# Shaping a minibinder for a DUF4440 protein

The target is a DUF4440 domain-containing protein from Hyphomonadaceae.

Target sequence: MKTTFASLFIASTMAFAPMSFADETTNTDLEFETAKDIIWEKELSIYAGRGDGDLGPYISNLAEGYSAWSPHMSTPNSAEAMYAAADRMTDQTEEELAMEFVGFTLNGTTAIIYYQTHMTRNGAGEEVDHRYEVTHTWAYEDGAWKVLGGMARSRPDRD

Starting binder: MRIGPDAKGPRALKEAAEFYRLRREDPELKAMDDEEFFERLAEQLREAGFSEEDIAIFMLLLF

Predicted complex (target, then binder):
Amino acid sequence: MKTTFASLFIASTMAFAPMSFADETTNTDLEFETAKDIIWEKELSIYAGRGDGDLGPYISNLAEGYSAWSPHMSTPNSAEAMYAAADRMTDQTEEELAMEFVGFTLNGTTAIIYYQTHMTRNGAGEEVDHRYEVTHTWAYEDGAWKVLGGMARSRPDRD
Amino acid sequence: MRIGPDAKGPRALKEAAEFYRLRREDPELKAMDDEEFFERLAEQLREAGFSEEDIAIFMLLLF
């Protein structure tokens, strides 16, 4: 009678092929990919809004305690600078800018995104060639990812 | 060129545009790396009477 041997083999195979380990790895990868996709979409929306002269998408996504270091400035700026800027940008609608995702780190309720920007036309419609490496730190706050801070630097020419 | 009050933020961009154009031609400016160039530009904007907030907005619009 072969039933007893087949039952033991099936149980042993299930014990040494732990679907739960693969499922937990898959769930961790899904959490990472979900946060990355949400935050990247928010970054794209922030830049699209700015390209229409509207800082609203950026301002609505600011975390409490926001502070960021605009390039070439000697000190970081608070959210107050962003609020003051909003009234001064409505005619800045001619921007042409490409964005390229570079990297993403997730640790609990904190995320860091890295991307590159290449602006070929500024908001006033002038041809430019601005290349930056950008990072934002995002915090999960009140049921949503919000940008807590960041920094950008001019990208050097080719190595 | 005269710029009205409604263009306050764009004034820093327009002021900077001439400095960009000169960078292509002026040997001293041409020799600067981007970090030195924009630090010099920020000082020029301060001397022209732009606030730190105006300059920060300009630098925000670089990227």
């Amino acid at each position: 009678m072969k039933t007893t041997f087949a039952s033991l083999f099936i149980a042993s195979t299930m014990a040494f092929a732990p679907m739960s380990f693969a499922d937990e790895t898959t769930n961790t990868d899904l959490e990472f990919e979900t946060a990355k996709d949400i935050i990247w979409e928010k970054e794209l929306s922030i830049y699209a809004g700015r390209g229409d002269g509207d800082l609203g998408p950026y301002i609505s996504n600011l975390a409490e305690g926001y502070s960021a270091w605009s390039p070439h400035m000697s000190t970081p700026n608070s959210a107050e600078a962003m609020y003051a800027a909003a009234d001064r940008m409505t005619d800045q609608t001619e921007e042409e800018l490409a964005m390229e995702f570079v990297g993403f780190t997730l640790n609990g309720t904190t995320a860091i995104i890295y991307y590159q920007t290449h602006m070929t036309r500024n908001g006033a419609g002038e041809e430019v060639d601005h290349r930056y490496e950008v990072t934002h730190t995002w915090a999960y706050e009140d049921g949503a990812w919000k940008v807590l801070g960041g920094m950008a630097r001019s990208r050097p020419d080719r190595d | 060129m005269r710029i009205g009050p409604d263009a306050k933020g764009p004034r820093a961009l327009k002021e900077a545009a001439e400095f960009y154009r000169l960078r292509r031609e002026d040997p001293e400016l041409k020799a600067m790396d981007d970090e030195e160039f924009f630090e010099r530009l920020a000082e020029q904007l301060r001397e022209a009477g732009f606030s730190e907030e105006d300059i920060a907005i300009f630098m925000l619009l670089l990227f």

Every structure and binding outcome here is a computed prediction, with nothing measured.

## Helices 3 and 4 and the binder's tail

The first design mutates binder Asp34 to Leu, Phe38 to Val and Leu60 to Asn. On this prediction, binding would be weaker. Neither version docks convincingly, so contacts cannot say why, and the starting binder remains the current lead.

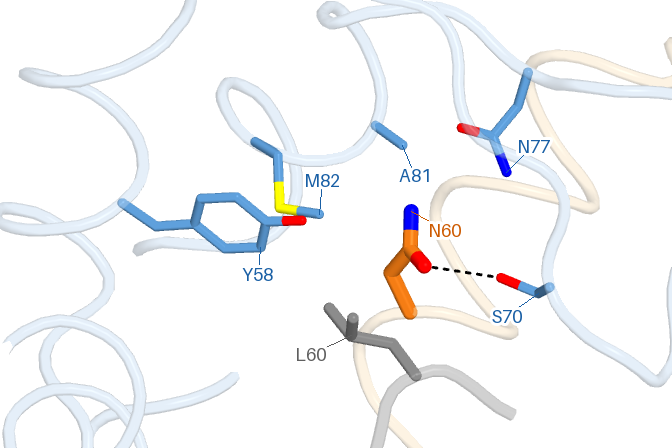
Leu60 to Asn near target Tyr58 and Met82, with the old side chain gray, the new one orange and target residues blue. These views use one predicted model apiece and draw its polar contacts as dashes; a bond that most other predictions lack is treated as absent in the text.

With Leu60 to Met and Phe63 to Ser, predicted affinity rises sharply. The binder now has a defined pose: Met60 rests against target Tyr58, while Ser63 meets target Tyr132 and hydrogen-bonds through its backbone to target Tyr47 and Thr117. A flexible methionine and a smaller last residue may help the tail settle. Both carry forward.

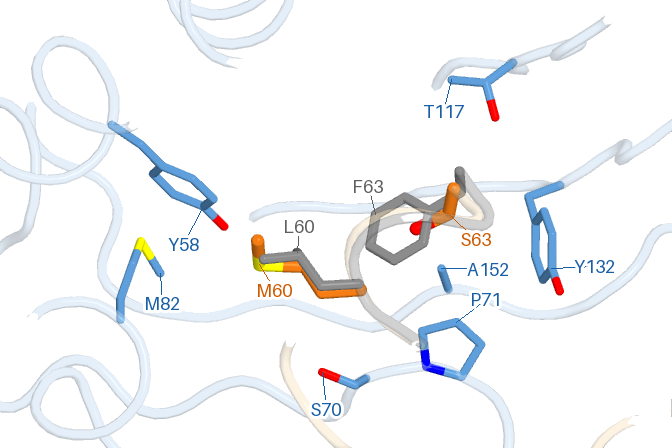
Leu60 to Met and Phe63 to Ser, with target Tyr58, Thr117 and Tyr132.

The design combining Asp6 to Lys, Asp34 to Gln, Glu35 to Asp and Ala56 to Ser is a stronger predicted binder than the current lead. Ser56 keeps alanine's backbone bond to target Ser70 and adds hydrogen bonds to target Ser70 and Asn77, a natural job for a small hydroxyl. Gln34 bonds to target Tyr132, position 35 switches from target His72 to Ser154, and Lys6 finds no steady partner. The added bonds plausibly help, and all four mutations stay.

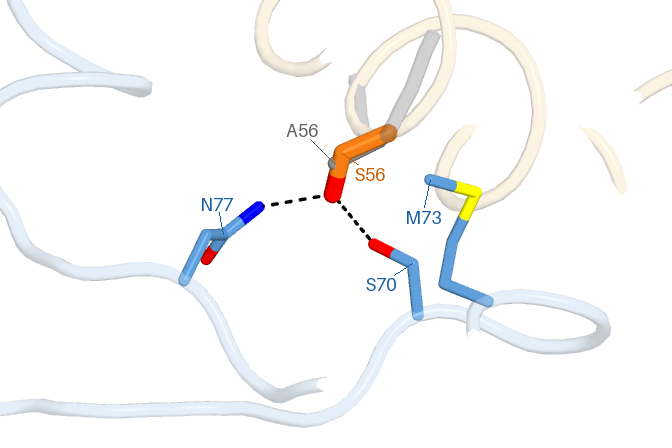
Ala56 to Ser beside target Ser70, Met73 and Asn77.

Arg21 to Asn, Phe38 to Ile, Met59 to Leu and Leu61 to Ile would, as modelled, make binding much weaker. No reliable pose survives. In the current lead, Arg21 forms a salt bridge with target Glu126, Phe38 and Met59 lean on target His72, and Leu61 lies against target Arg50 and Met89. Three swaps stay hydrophobic, so shape may matter, though the lost charge could too.

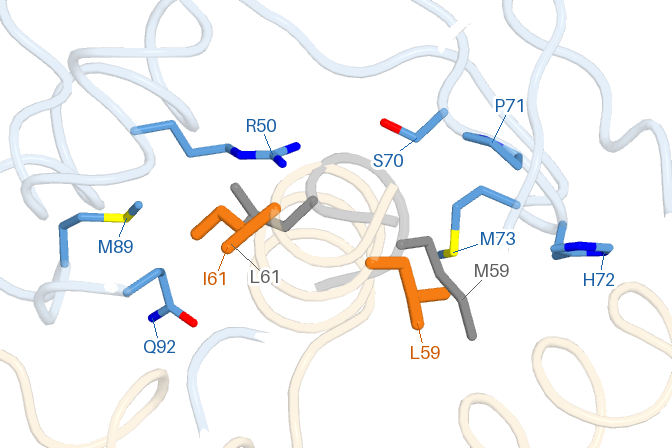
Met59 to Leu and Leu61 to Ile, with target Arg50, His72, Met73 and Met89.

After Lys14 to Tyr and Leu61 to Asn, computed affinity drops steeply, and docking again becomes uncertain. Lys14 touches target Asp91 in the current lead, but position 61 is common to both collapses, hinting that leucine's fit is hard to replace.

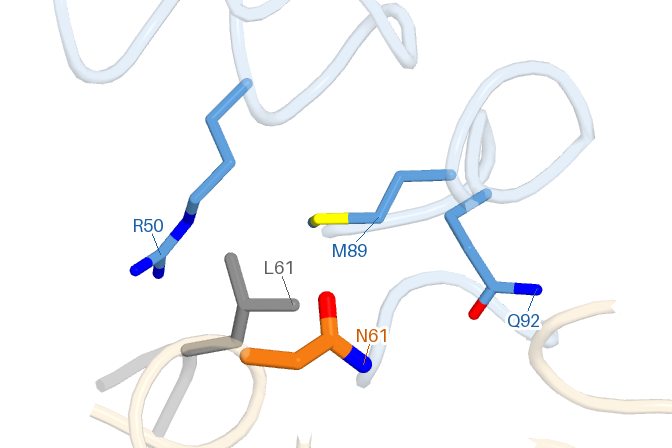
Leu61 to Asn beside target Arg50, Met89 and Gln92.

## Around target Arg88 and Glu126

Set against the current lead, the design with Pro10 to Ala, Arg24 to Glu and Gln44 to Lys is a weaker predicted binder. Reversing the charge at 24 removes a salt bridge to target Glu126, while Leu13 and Lys14 lose their contacts with target Arg88 and Asp91. None of the new residues makes a lasting contact to compensate.

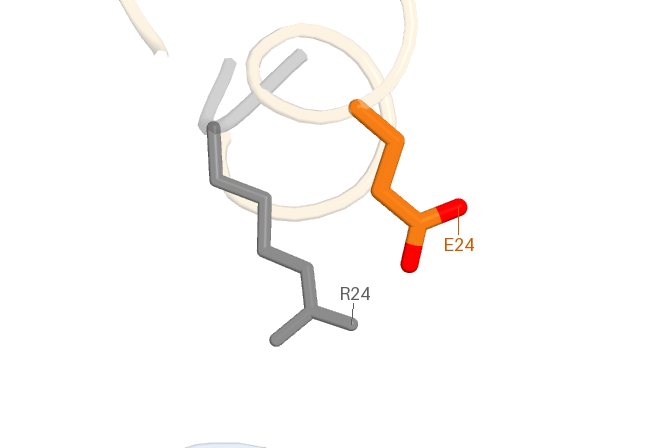
Arg24 to Glu, with the old binder overlaid on the new pose and no target residue near enough to draw.

On the next prediction, Glu52 to Ala, Asp54 to Asn and Ile55 to Val would weaken binding greatly. Position 52 has little contact to lose, and Val55 still reaches target Met73. However, the salt bridge from 54 to target Arg88 becomes an ordinary hydrogen bond, and Ser56 loses its bonds to target Ser70. Either loss could loosen helix 4.

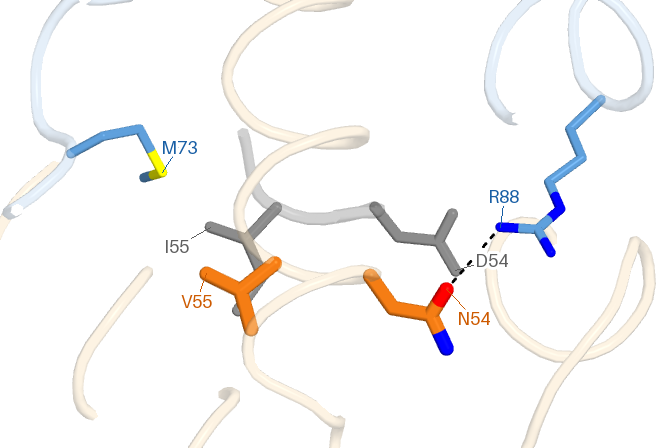
Asp54 to Asn and Ile55 to Val, with target Met73 and Arg88.

As a result of Pro10 to Ala, Ala12 to Met, Met32 to Leu and Leu62 to Ser, predicted affinity increases. The first three make no steady contact, and Ser62 only grazes target Tyr132, where leucine sat more closely. The benefit may be indirect: binder Gln34 gains contact with target His130 and a bond to the backbone of target Arg131. This becomes the current lead.

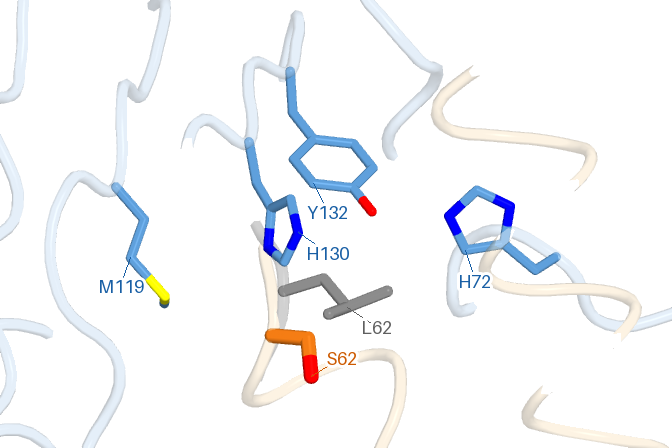
Leu62 to Ser among target His72, Met119, His130 and Tyr132.

The design with Ile3 to Glu, Leu13 to Met and Arg24 to Glu is predicted to bind about as well as the current lead. Glu3 has no steady partner, and Met13 touches target Gln92 as leucine does. Arg24's salt bridge goes, suggesting it is dispensable. These mutations are set aside.

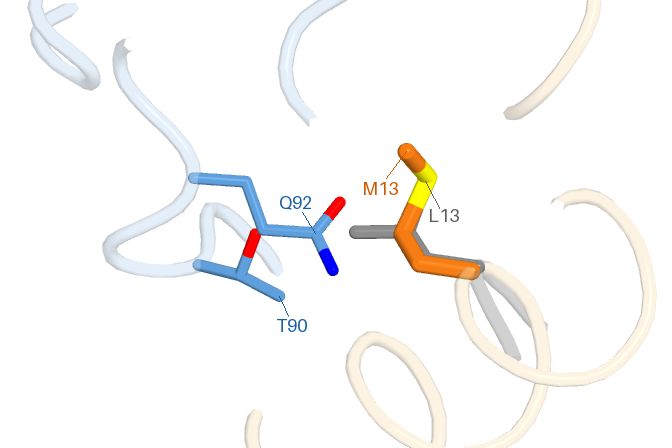
Leu13 to Met beside target Thr90 and Gln92.

## The target's strands and neighbouring loops

Gly9 to Thr, Gln34 to Asp, Asp54 to Gln and Ser56 to Asn would make binding far weaker in the model. Thr9 only brushes the target. The shorter Asp34 keeps a bond to target Ser154 but misses target His130, Arg131 and Tyr132. Asn56 lacks serine's bond to target Asn77, and Gln54 lets go of target Arg88. Once again, a large drop accompanies a neutral residue at 54.

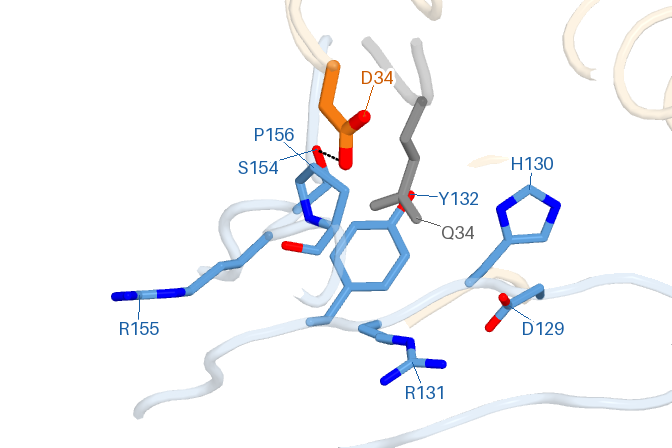
Gln34 to Asp, with target His130, Arg131, Tyr132 and Ser154.

With Lys8 to Gln, Arg23 to Gln, Ile57 to Arg and Ser63 to Asp, expected affinity decreases. Neither glutamine holds a contact. Asp63 gains a salt bridge to target Arg50, but Arg57 gives up isoleucine's seat on target Ala81 and Ala85 and brings positive charge near target Arg88. That cost may outweigh the new bridge.

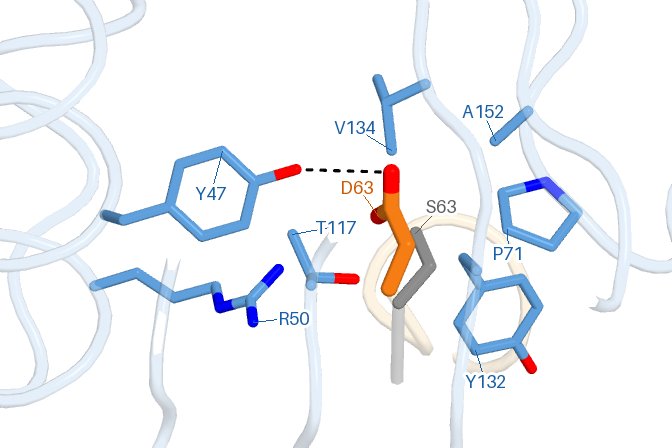
Ser63 to Asp among target Tyr47, Arg50, Thr117 and Tyr132.

Compared with the current lead, the design carrying Ile3 to Glu, Tyr20 to Glu and Arg24 to Glu is a stronger binder by prediction. Glu20 keeps tyrosine's contact with target Val128 and hydrogen-bonds to target His130, while binder Pro5 and Lys8 settle against target Arg88. Glu3 and Glu24 lack steady contacts and brought no net gain alongside Met13, so Glu20 is the likeliest contributor, though it is never tested alone. All three carry forward.

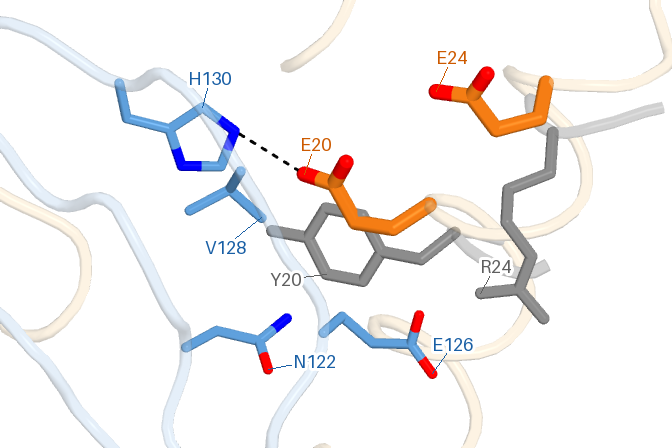
Tyr20 to Glu and Arg24 to Glu, with target Glu126, Val128 and His130.

## Along the target helix from Ala81 to Arg88

As computed, Glu20 to Leu, Ile57 to Gln and Met59 to Lys would weaken binding. Leucine's side chain cannot hydrogen-bond to target His130, and polar Gln57 leaves target Ala81 and Met82 for Ala84 and Arg88. New bonds from Gln57 to target Arg88 and from Lys59 to the backbone of target His72 apparently do not make up the difference.

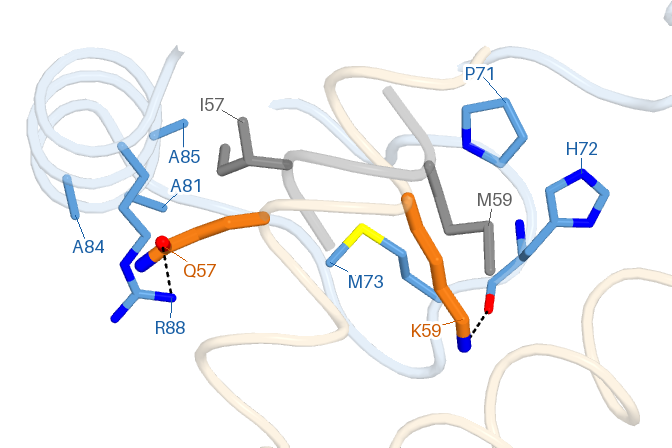
Ile57 to Gln and Met59 to Lys, with target His72, Met73, Ala85 and Arg88.

Following Pro5 to Arg, Lys6 to Gly, Leu13 to Val and Glu20 to Asn, modelled affinity falls. Arg5 gains a salt bridge to target Asp87, but Val13 no longer reaches target Thr90, and Asn20 trades target Val128 and His130 for Glu126. Glycine may also make helix 1 less stable.

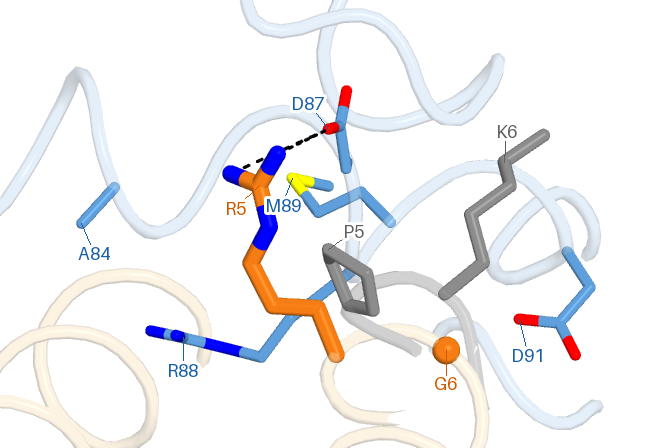
Pro5 to Arg and Lys6 to Gly near target Asp87, Arg88 and Met89.

The design with Phe38 to Ser, Ile55 to Pro and Ile57 to Ala is a far weaker predicted binder than the current lead, with no dependable pose. It removes hydrophobic bulk that covers target His72, Met73 and Met82, and proline probably distorts helix 4.

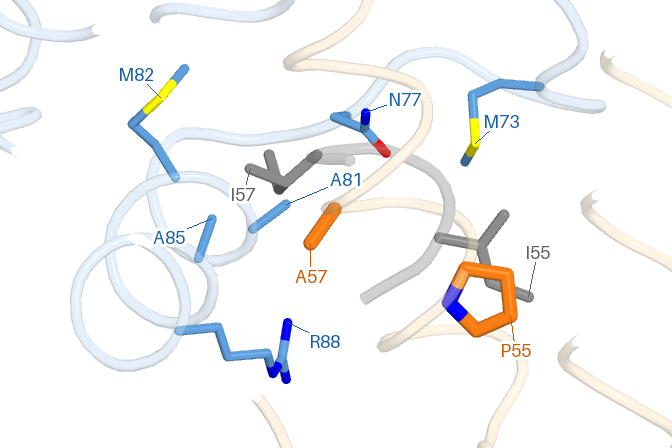
Ile55 to Pro and Ile57 to Ala, with target Met73, Ala81, Met82 and Ala85.

On this prediction, Pro5 to Glu, Lys8 to Tyr and Ile57 to Val would leave binding about the same. Tyr8 removes a positive charge beside target Arg88, and Glu5 bridges to that arginine but sits near the negative target Asp87, perhaps offsetting the gain. Val57 preserves hydrophobic contact with target Ala81, Met82 and Ala85. The current lead stays.

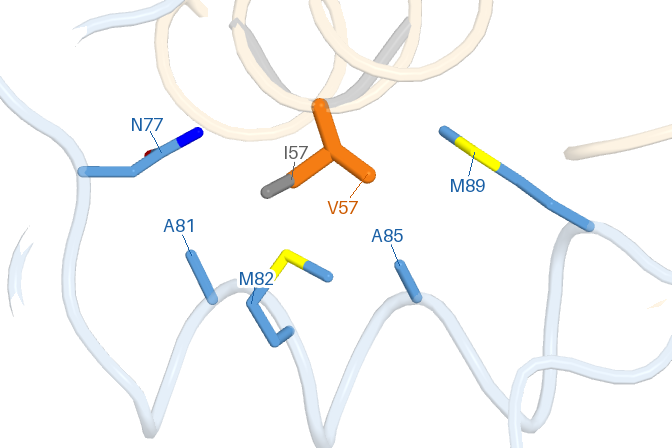
Ile57 to Val among target Ala81, Met82, Ala85 and Met89.

## The whole interface

The best design overall is the one that adds Glu3, Glu20 and Glu24. It docks with confidence and is predicted to bind far more strongly than the start.

Final binder: MREGPKAKGARMLKEAAEFERLREEDPELKALDQDEFFERLAEQLREAGFSEEDISIFMMLSS

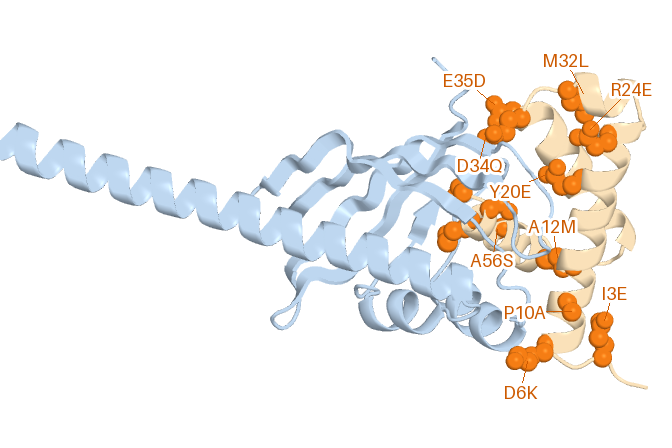
The final complex, with the target pale blue, the binder pale orange and side chains that differ from the start as orange spheres.

Because the mutations come in groups, preferences at single positions are inferences. The predictions favor a hydrophobic face on helix 4: Ile55 and Met59 against target Met73, isoleucine or valine at 57 against target Ala81 and Ala85, Met60 against target Tyr58, and Leu61 against target Arg50 and Met89. From helix 3, aromatic Phe38 covers target His72 and His130.

Around that face, they favor well-matched polar groups: negative Asp54 for target Arg88, small Ser56 for target Ser70 and Asn77, Gln34 and Asp35 for target Ser154, and Glu20 for target His130. A small Ser63 ends the chain, its backbone bonded to target Tyr47 and Thr117.

They disfavor designs that neutralize binder Asp54, put polar residues at 57, replace Phe38 or Leu61, or bring proline into helix 4. An extra salt bridge is no assurance of better predicted binding when existing contacts are lost along the way.